Shaping a minibinder against an RHS repeat protein

The target is an RHS repeat protein from Lysinibacillus, possibly a single domain of it. Its binding site lies mostly on beta strands, where aromatic and aliphatic side chains mix with charged ones.

Target sequence: MDIRQAWGNCISTTNPLGATEKFHYDHLNRLVRAHLSDGNDVQLKYNAYDDIIFAKDNHTQVAFDYTILGSLTSRKQGGKKVQFTYDTEEQLTAVINERGEAYTFERDTKGHIIKEIGFDDMEKTYERSPAGLVQRIQRPGNRWTAYQHDNLGNVIQTTMMARGKRLPMIKIVRY

The 66-residue starting binder: MSLMELLKEILKNGTPEEITAAIEFLLYGPPPSEPFIEYIKKIEDKKEKIDPKVFTKLYKKYKKKQ

The two are predicted to dock like this:
Amino acid sequence: MDIRQAWGNCISTTNPLGATEKFHYDHLNRLVRAHLSDGNDVQLKYNAYDDIIFAKDNHTQVAFDYTILGSLTSRKQGGKKVQFTYDTEEQLTAVINERGEAYTFERDTKGHIIKEIGFDDMEKTYERSPAGLVQRIQRPGNRWTAYQHDNLGNVIQTTMMARGKRLPMIKIVRY
Amino acid sequence: MSLMELLKEILKNGTPEEITAAIEFLLYGPPPSEPFIEYIKKIEDKKEKIDPKVFTKLYKKYKKKQ
Repeated sequence: MDIRQAWGNCISTTNPLGATEKFHYDHLNRLVRAHLSDGNDVQLKYNAYDDIIFAKDNHTQVAFDYTILGSLTSRKQGGKKVQFTYDTEEQLTAVINERGEAYTFERDTKGHIIKEIGFDDMEKTYERSPAGLVQRIQRPGNRWTAYQHDNLGNVIQTTMMARGKRLPMIKIVRY
Repeated sequence: MSLMELLKEILKNGTPEEITAAIEFLLYGPPPSEPFIEYIKKIEDKKEKIDPKVFTKLYKKYKKKQ
């Protein structure tokens, strides 16, 4: 049974084992400090646009940078960096990992992804209906996954070709 | 809504468990991996509002794979 109390901009909860968590908010109702049940002490900082620019706990810290429109451009931690790039419509065009390898995206004029190049330089291409529904994903080695849709756009059948062998139908739940 | 905007929403309005998960993701989220990129693509491609409960479930899935 958790006990919940509020003191100004602080929320405290206690679990059935007696461990307490405290969450502190600033005057703009943004979380700025947390004392977690395991004893970890967390701090958060924000820029003027309410973007999270810094987080730390007892063991590590991380910094974040953004475009002027608020899209994340980097995450820096422990001397390592992950970068994100965007086109003029603020759609993600690349993720650059801590080793400097890029995962890139190509999009059609409607903004739908039609090609990806992974960190290992392997390509995926997407075939789409006129309505934008993914009908087929093509991978190296003549591997592919094909999808049939009902008139509401739900996937009702999945067919896969893996190393020249057709695989059983799979129902896919979308997020 | 971007992933960072979802995290801010959870930090403001989430349950204690959801807030803790968001903090752990900020500090200990894995380097970009193909499963994480697949998650972002599904959110962006569908342009659907991100549900904090869905995010928490997916974060636990990533943590389990580590």

Every structure and every effect on binding described here is a computed prediction, not a measurement. Swapped residues belong to the binder, and the partners they touch belong to the target.

1. Problem: What does Pro30Met do in the loop after helix 2? Solution: Computed binding goes up. Proline has no steady contact, whereas methionine packs against the target's Arg75, and binder Phe36 gains contact with target Phe84. The longer, flexible side chain probably reaches surface that proline cannot. This becomes the best design so far.

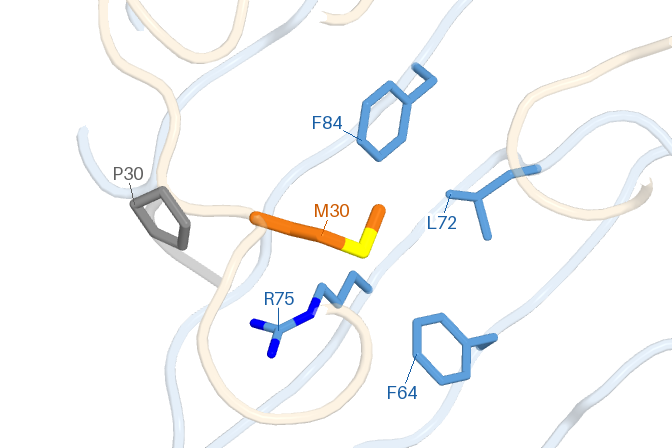
Pro30Met near target Phe64 and Arg75, with the old side chain gray, the new one orange and target residues blue. These views use one predicted model apiece and draw its polar contacts as dashes; a bond that most other predictions lack is treated as absent in the text.

2. Problem: How does the binder respond to Leu26Tyr/Leu27His/Met30Ile? Solution: Computed binding goes down sharply, with no reliable placement on the target, so the swaps are dropped. In helix 2, Leu26 had rested on target Ile52 and Phe64, and Leu27 on Ala55, Lys56, Asp57 and Thr60. More polar rings may fit poorly here, but Met30, with its Arg75 contact, is replaced too, so blame cannot be assigned.

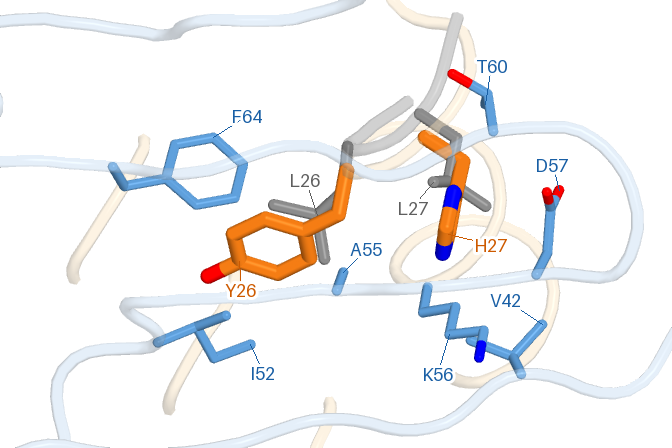
Leu26Tyr and Leu27His near target Ile52, Ala55, Asp57 and Phe64.

3. Problem: What follows from Glu34Val/Ile40Phe in helix 3? Solution: Computed binding goes down, and both swaps are discarded. Position 34 loses a faint touch on target Tyr103, while Phe40 packs against Leu92, which isoleucine only grazed. These contacts do not explain the decline.

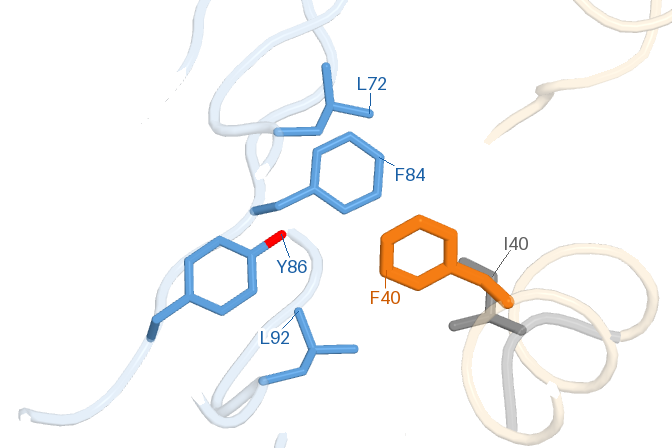
Ile40Phe near target Phe84, Tyr86 and Leu92.

4. Problem: What about Tyr28Arg/Pro32Ile, in helix 2 and the following loop? Solution: Down goes computed binding, and neither swap stays. Tyr28 had packed on target Asp57 and Thr60 and hydrogen-bonded to Asp57; arginine offers only a salt bridge to Asp57. Ile32 adds target Val95, but binder Phe36 leaves target Phe84. Lost aromatic packing may outweigh the gains, though neither swap is tested alone.

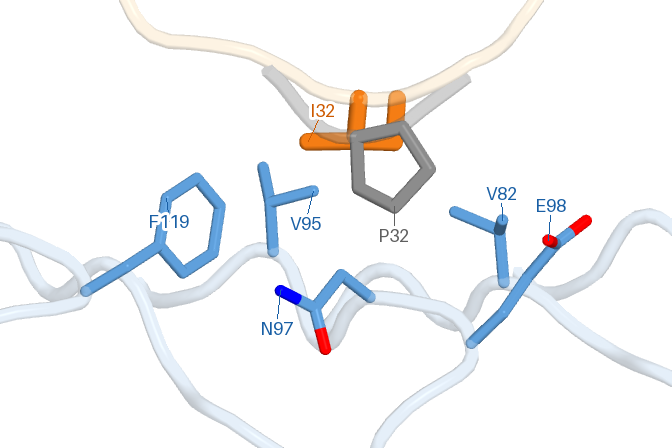
Pro32Ile near target Val82, Val95, Asn97 and Phe119.

5. Problem: How does the loop take Pro32Ala/Ser33Asn? Solution: Computed binding holds about level, so the pair is not adopted here. Ala32 keeps target Val82 and Asn97, gives up Phe119 and forms a backbone hydrogen bond to Glu98, plausibly an even trade. Asn33, like serine, just brushes Phe119.

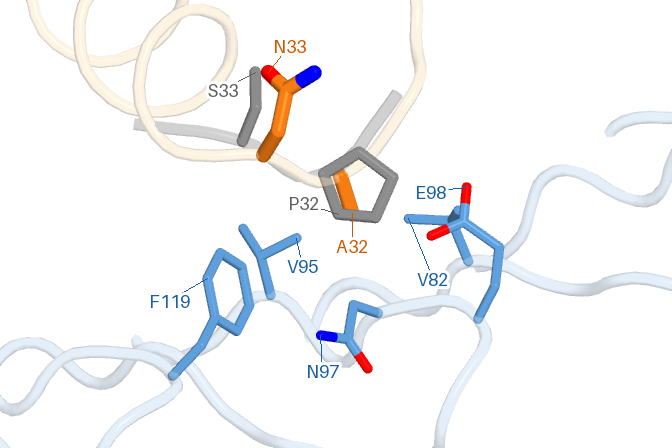
Pro32Ala and Ser33Asn near target Val82, Asn97, Glu98 and Phe119.

6. Problem: Does Ser2Asn matter, near the binder's N terminus? Solution: Computed binding is essentially unchanged, and serine stays. Neither small polar residue holds the target steadily, although binder Met1 picks up contacts with target Ser71 and Leu72.

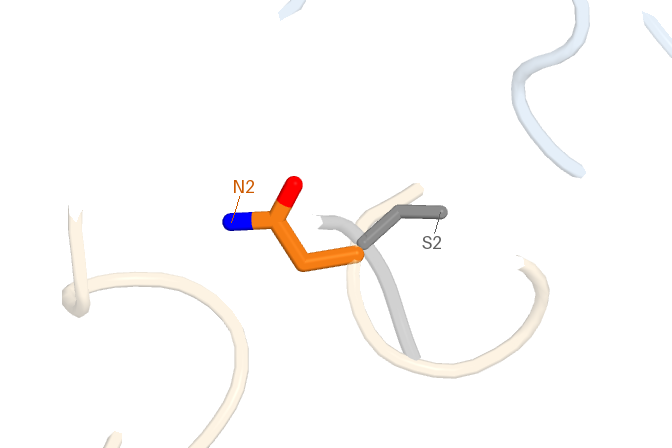
Ser2Asn, with no target residue close enough to draw.

7. Problem: What comes of Pro32Ala/Ser33Asn/Ile50Leu? Solution: Computed binding goes up, and all three join the best design so far. Ala32 again keeps target Val82 and Asn97 and loses Phe119. The only sequence difference from trial 5 is Leu50, a loop residue that, like isoleucine, has no steady target contact. Any benefit from it is presumably indirect; the contacts offer no explanation.

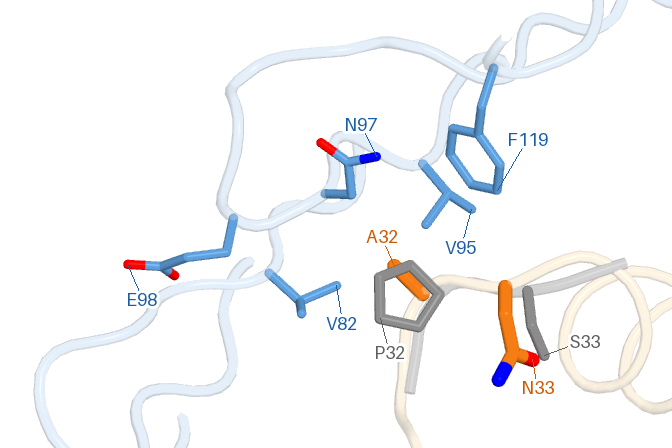
Pro32Ala and Ser33Asn beside target Val82, Asn97 and Phe119.

8. Problem: What happens with Lys41Tyr in helix 3? Solution: Computed binding goes down, so lysine remains. Lysine packs on target Phe105, forms a salt bridge with Glu116 and hydrogen-bonds to Tyr126; tyrosine instead lies against Phe84. Binder Lys42 takes over Phe105 and Glu116, while binder Glu44 loses its salt bridge to target Arg107. The bulky ring seems to shift the helix's footing.

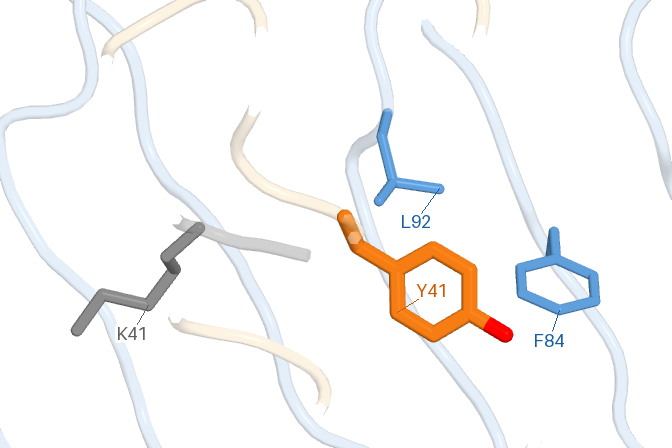
Lys41Tyr near target Phe84 and Leu92, with the old binder laid onto the new pose.

9. Problem: Does Met4Leu make a difference in helix 1? Solution: Computed binding barely moves, and the swap is set aside. Leucine covers target Tyr66 and Leu72 just as methionine does, suggesting that either nonpolar chain serves.

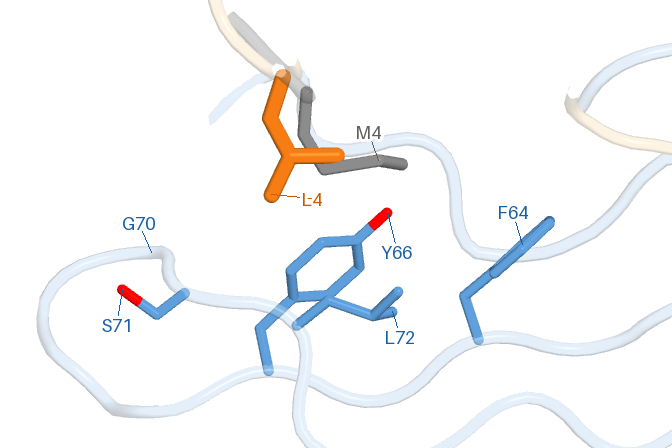
Met4Leu near target Tyr66 and Leu72.

10. Problem: What does Thr20Lys/Ile23Leu bring to helix 2? Solution: Computed binding stays about the same, and neither swap is kept. Threonine skimmed target Glu21 and Leu36; lysine packs on both and forms a salt bridge with Glu21. Leu23 adds target Leu31 and Leu44 to the Val42 contact, but binder Leu11 loses Leu44, so some packing may simply change hands.

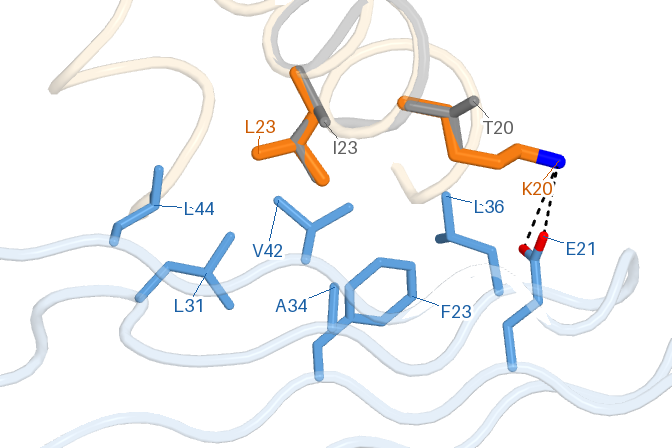
Thr20Lys and Ile23Leu near target Glu21, Leu31, Leu36, Val42 and Leu44.

11. Problem: Where does Pro16Arg/Leu26Phe/Lys41Gln lead? Solution: To much the same computed binding, so the set is left behind. In helix 2, Arg16 trades packing on target Thr13 and Phe23 for salt bridges with Asp2 and Glu21, and Phe26 preserves leucine's contacts. Gln41 keeps Phe105, loses Tyr126 and holds Glu116 by a hydrogen bond instead of a salt bridge. Each may be tolerated, or their effects may cancel.

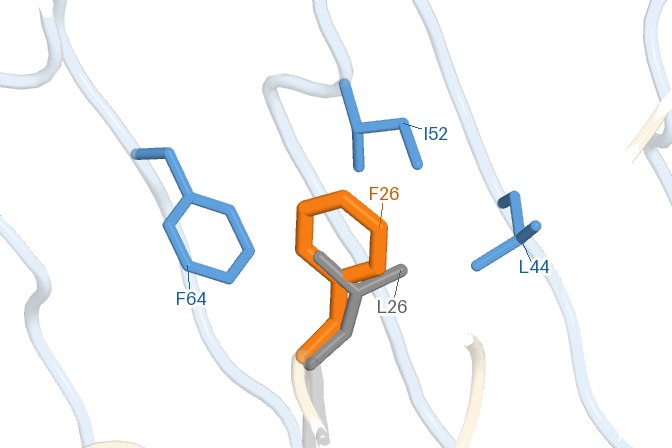
Leu26Phe near target Leu44, Ile52 and Phe64.

12. Problem: How does Met4Gln/Pro16His fare? Solution: There is no clear change in computed binding, and the pair is not retained. Gln4 loses target Leu72 but hydrogen-bonds to Tyr66. His16 keeps proline's packing on Thr13 and Phe23 and adds hydrogen bonds to Thr13 and Glu21. Polar groups may gain little here because water already satisfies them.

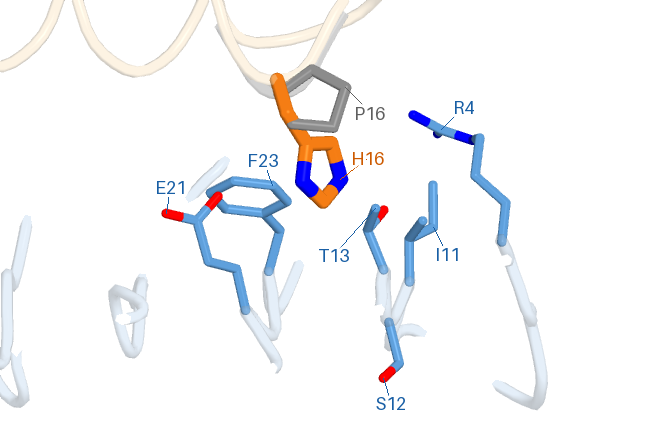
Pro16His near target Thr13, Glu21 and Phe23.

13. Problem: What is the effect of Ile19Lys/Tyr39Phe, in helices 2 and 3? Solution: Computed binding goes up, and both enter the best design so far. Lysine's hydrocarbon stem keeps isoleucine's packing on target Phe23, while its amine adds a hydrogen bond to Tyr25. Position 39 has no steady contact either way. Lys19 is the likelier cause, but it is not tested alone.

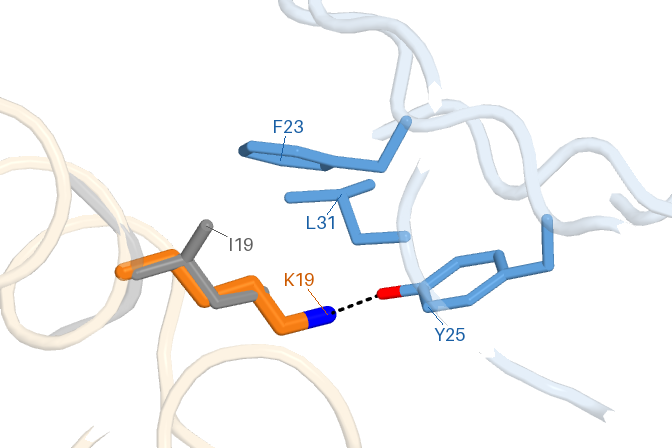
Ile19Lys near target Phe23, Tyr25 and Leu31.

14. Problem: What results from Thr15Val/Leu26Phe/Ile37Lys? Solution: Computed binding goes down steeply, and all three are rejected. Loop position 15 still lacks steady contact, and Phe26 preserves leucine's contacts, as in trial 11. Suspicion therefore falls on helix 3, where Ile37 had nestled among target Val95, Tyr103, Phe105 and Phe119. Lysine keeps only Tyr103, and its new salt bridge with Glu116 probably cannot repay the lost hydrophobic packing.

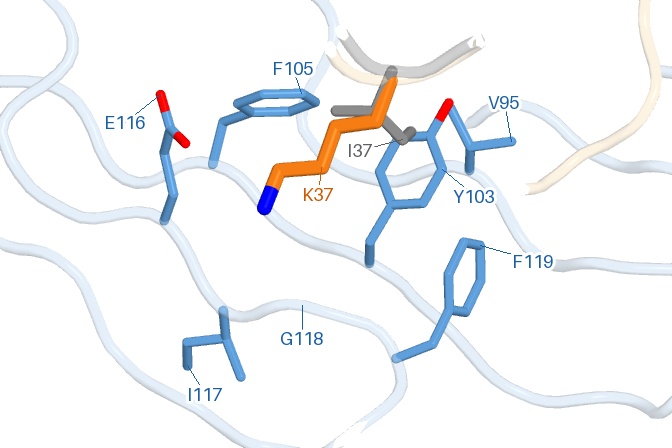
Ile37Lys near target Val95, Tyr103, Phe105, Glu116 and Phe119.

15. Problem: What does Phe36His do in helix 3? Solution: Computed binding remains roughly where it was, and phenylalanine stays. Histidine still packs against target Phe84, so a smaller, more polar ring appears adequate.

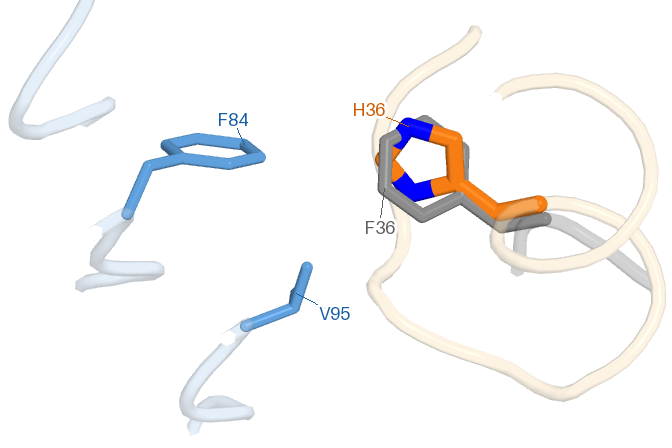
Phe36His near target Phe84 and Val95.

16. Problem: And Phe36Glu, at the same position? Solution: Computed binding goes down by a wide margin, and the swap is dropped. Glutamate makes no steady contact, abandoning target Phe84, and binder Ile37 loses target Val95. Taken with histidine, this suggests the patch accepts a ring but not a negative charge.

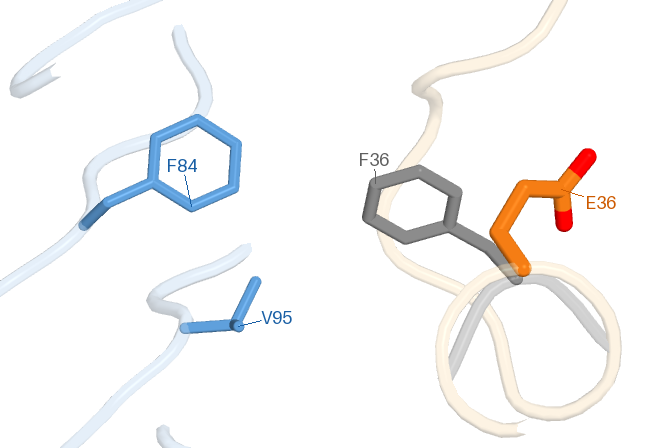
Phe36Glu near target Phe84 and Val95.

17. Problem: How does Lys41Arg compare in helix 3? Solution: Computed binding is about even, so lysine is kept. Arginine maintains the links to target Glu116 and Tyr126, exchanging Phe105 packing for a hydrogen bond to Tyr103. Lysine, arginine and glutamine all reach Glu116, as tyrosine does not, so a flexible hydrogen-bond donor seems to suit this spot.

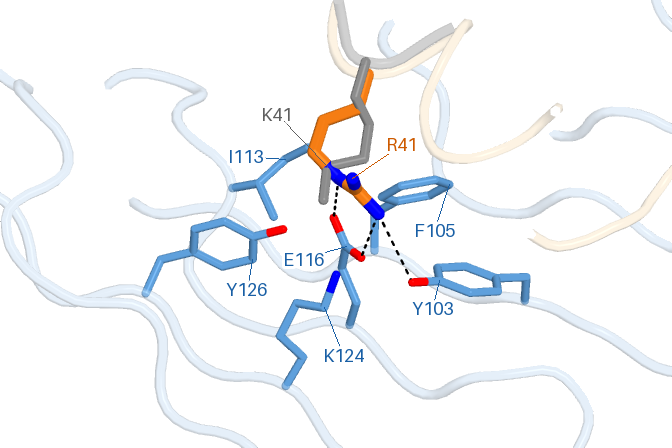
Lys41Arg near target Tyr103, Phe105, Glu116 and Tyr126.

The overall best design comes from trial 13 and carries Ile19Lys/Pro30Met/Pro32Ala/Ser33Asn/Tyr39Phe/Ile50Leu. Its computed binding is far above the start's, and its interface is predicted with confidence.

Final sequence: MSLMELLKEILKNGTPEEKTAAIEFLLYGMPANEPFIEFIKKIEDKKEKLDPKVFTKLYKKYKKKQ

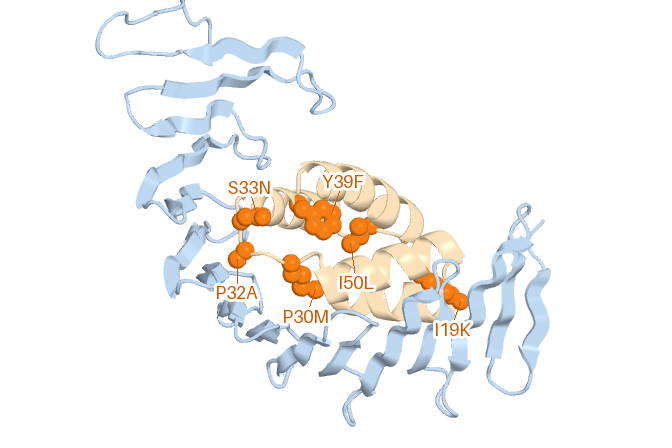
The final complex, with the target pale blue, the binder pale orange and side chains that differ from the start as orange spheres.

What does this target want? The predictions favor nonpolar packing through the binder's middle: leucine or phenylalanine at 26 against target Ile52 and Phe64, Leu27 near target Ala55, Tyr28 over target Asp57 and Thr60, and Met30 against target Phe64 and Arg75. In helix 3 they favor a ring at 36 facing target Phe84, hydrophobic Ile37 in the target's aromatic cluster, and a long polar side chain at 41 reaching target Glu116. Lys19 appears well placed between target Phe23 and Tyr25, while binder positions 4 and 16 seem permissive.

The predictions argue against glutamate at 36 and tyrosine at 41. Less certainly, since other swaps came along, they disfavor lysine at 37, arginine at 28 and polar rings at 26 and 27 together. In these models, a new salt bridge is no dependable substitute for established packing.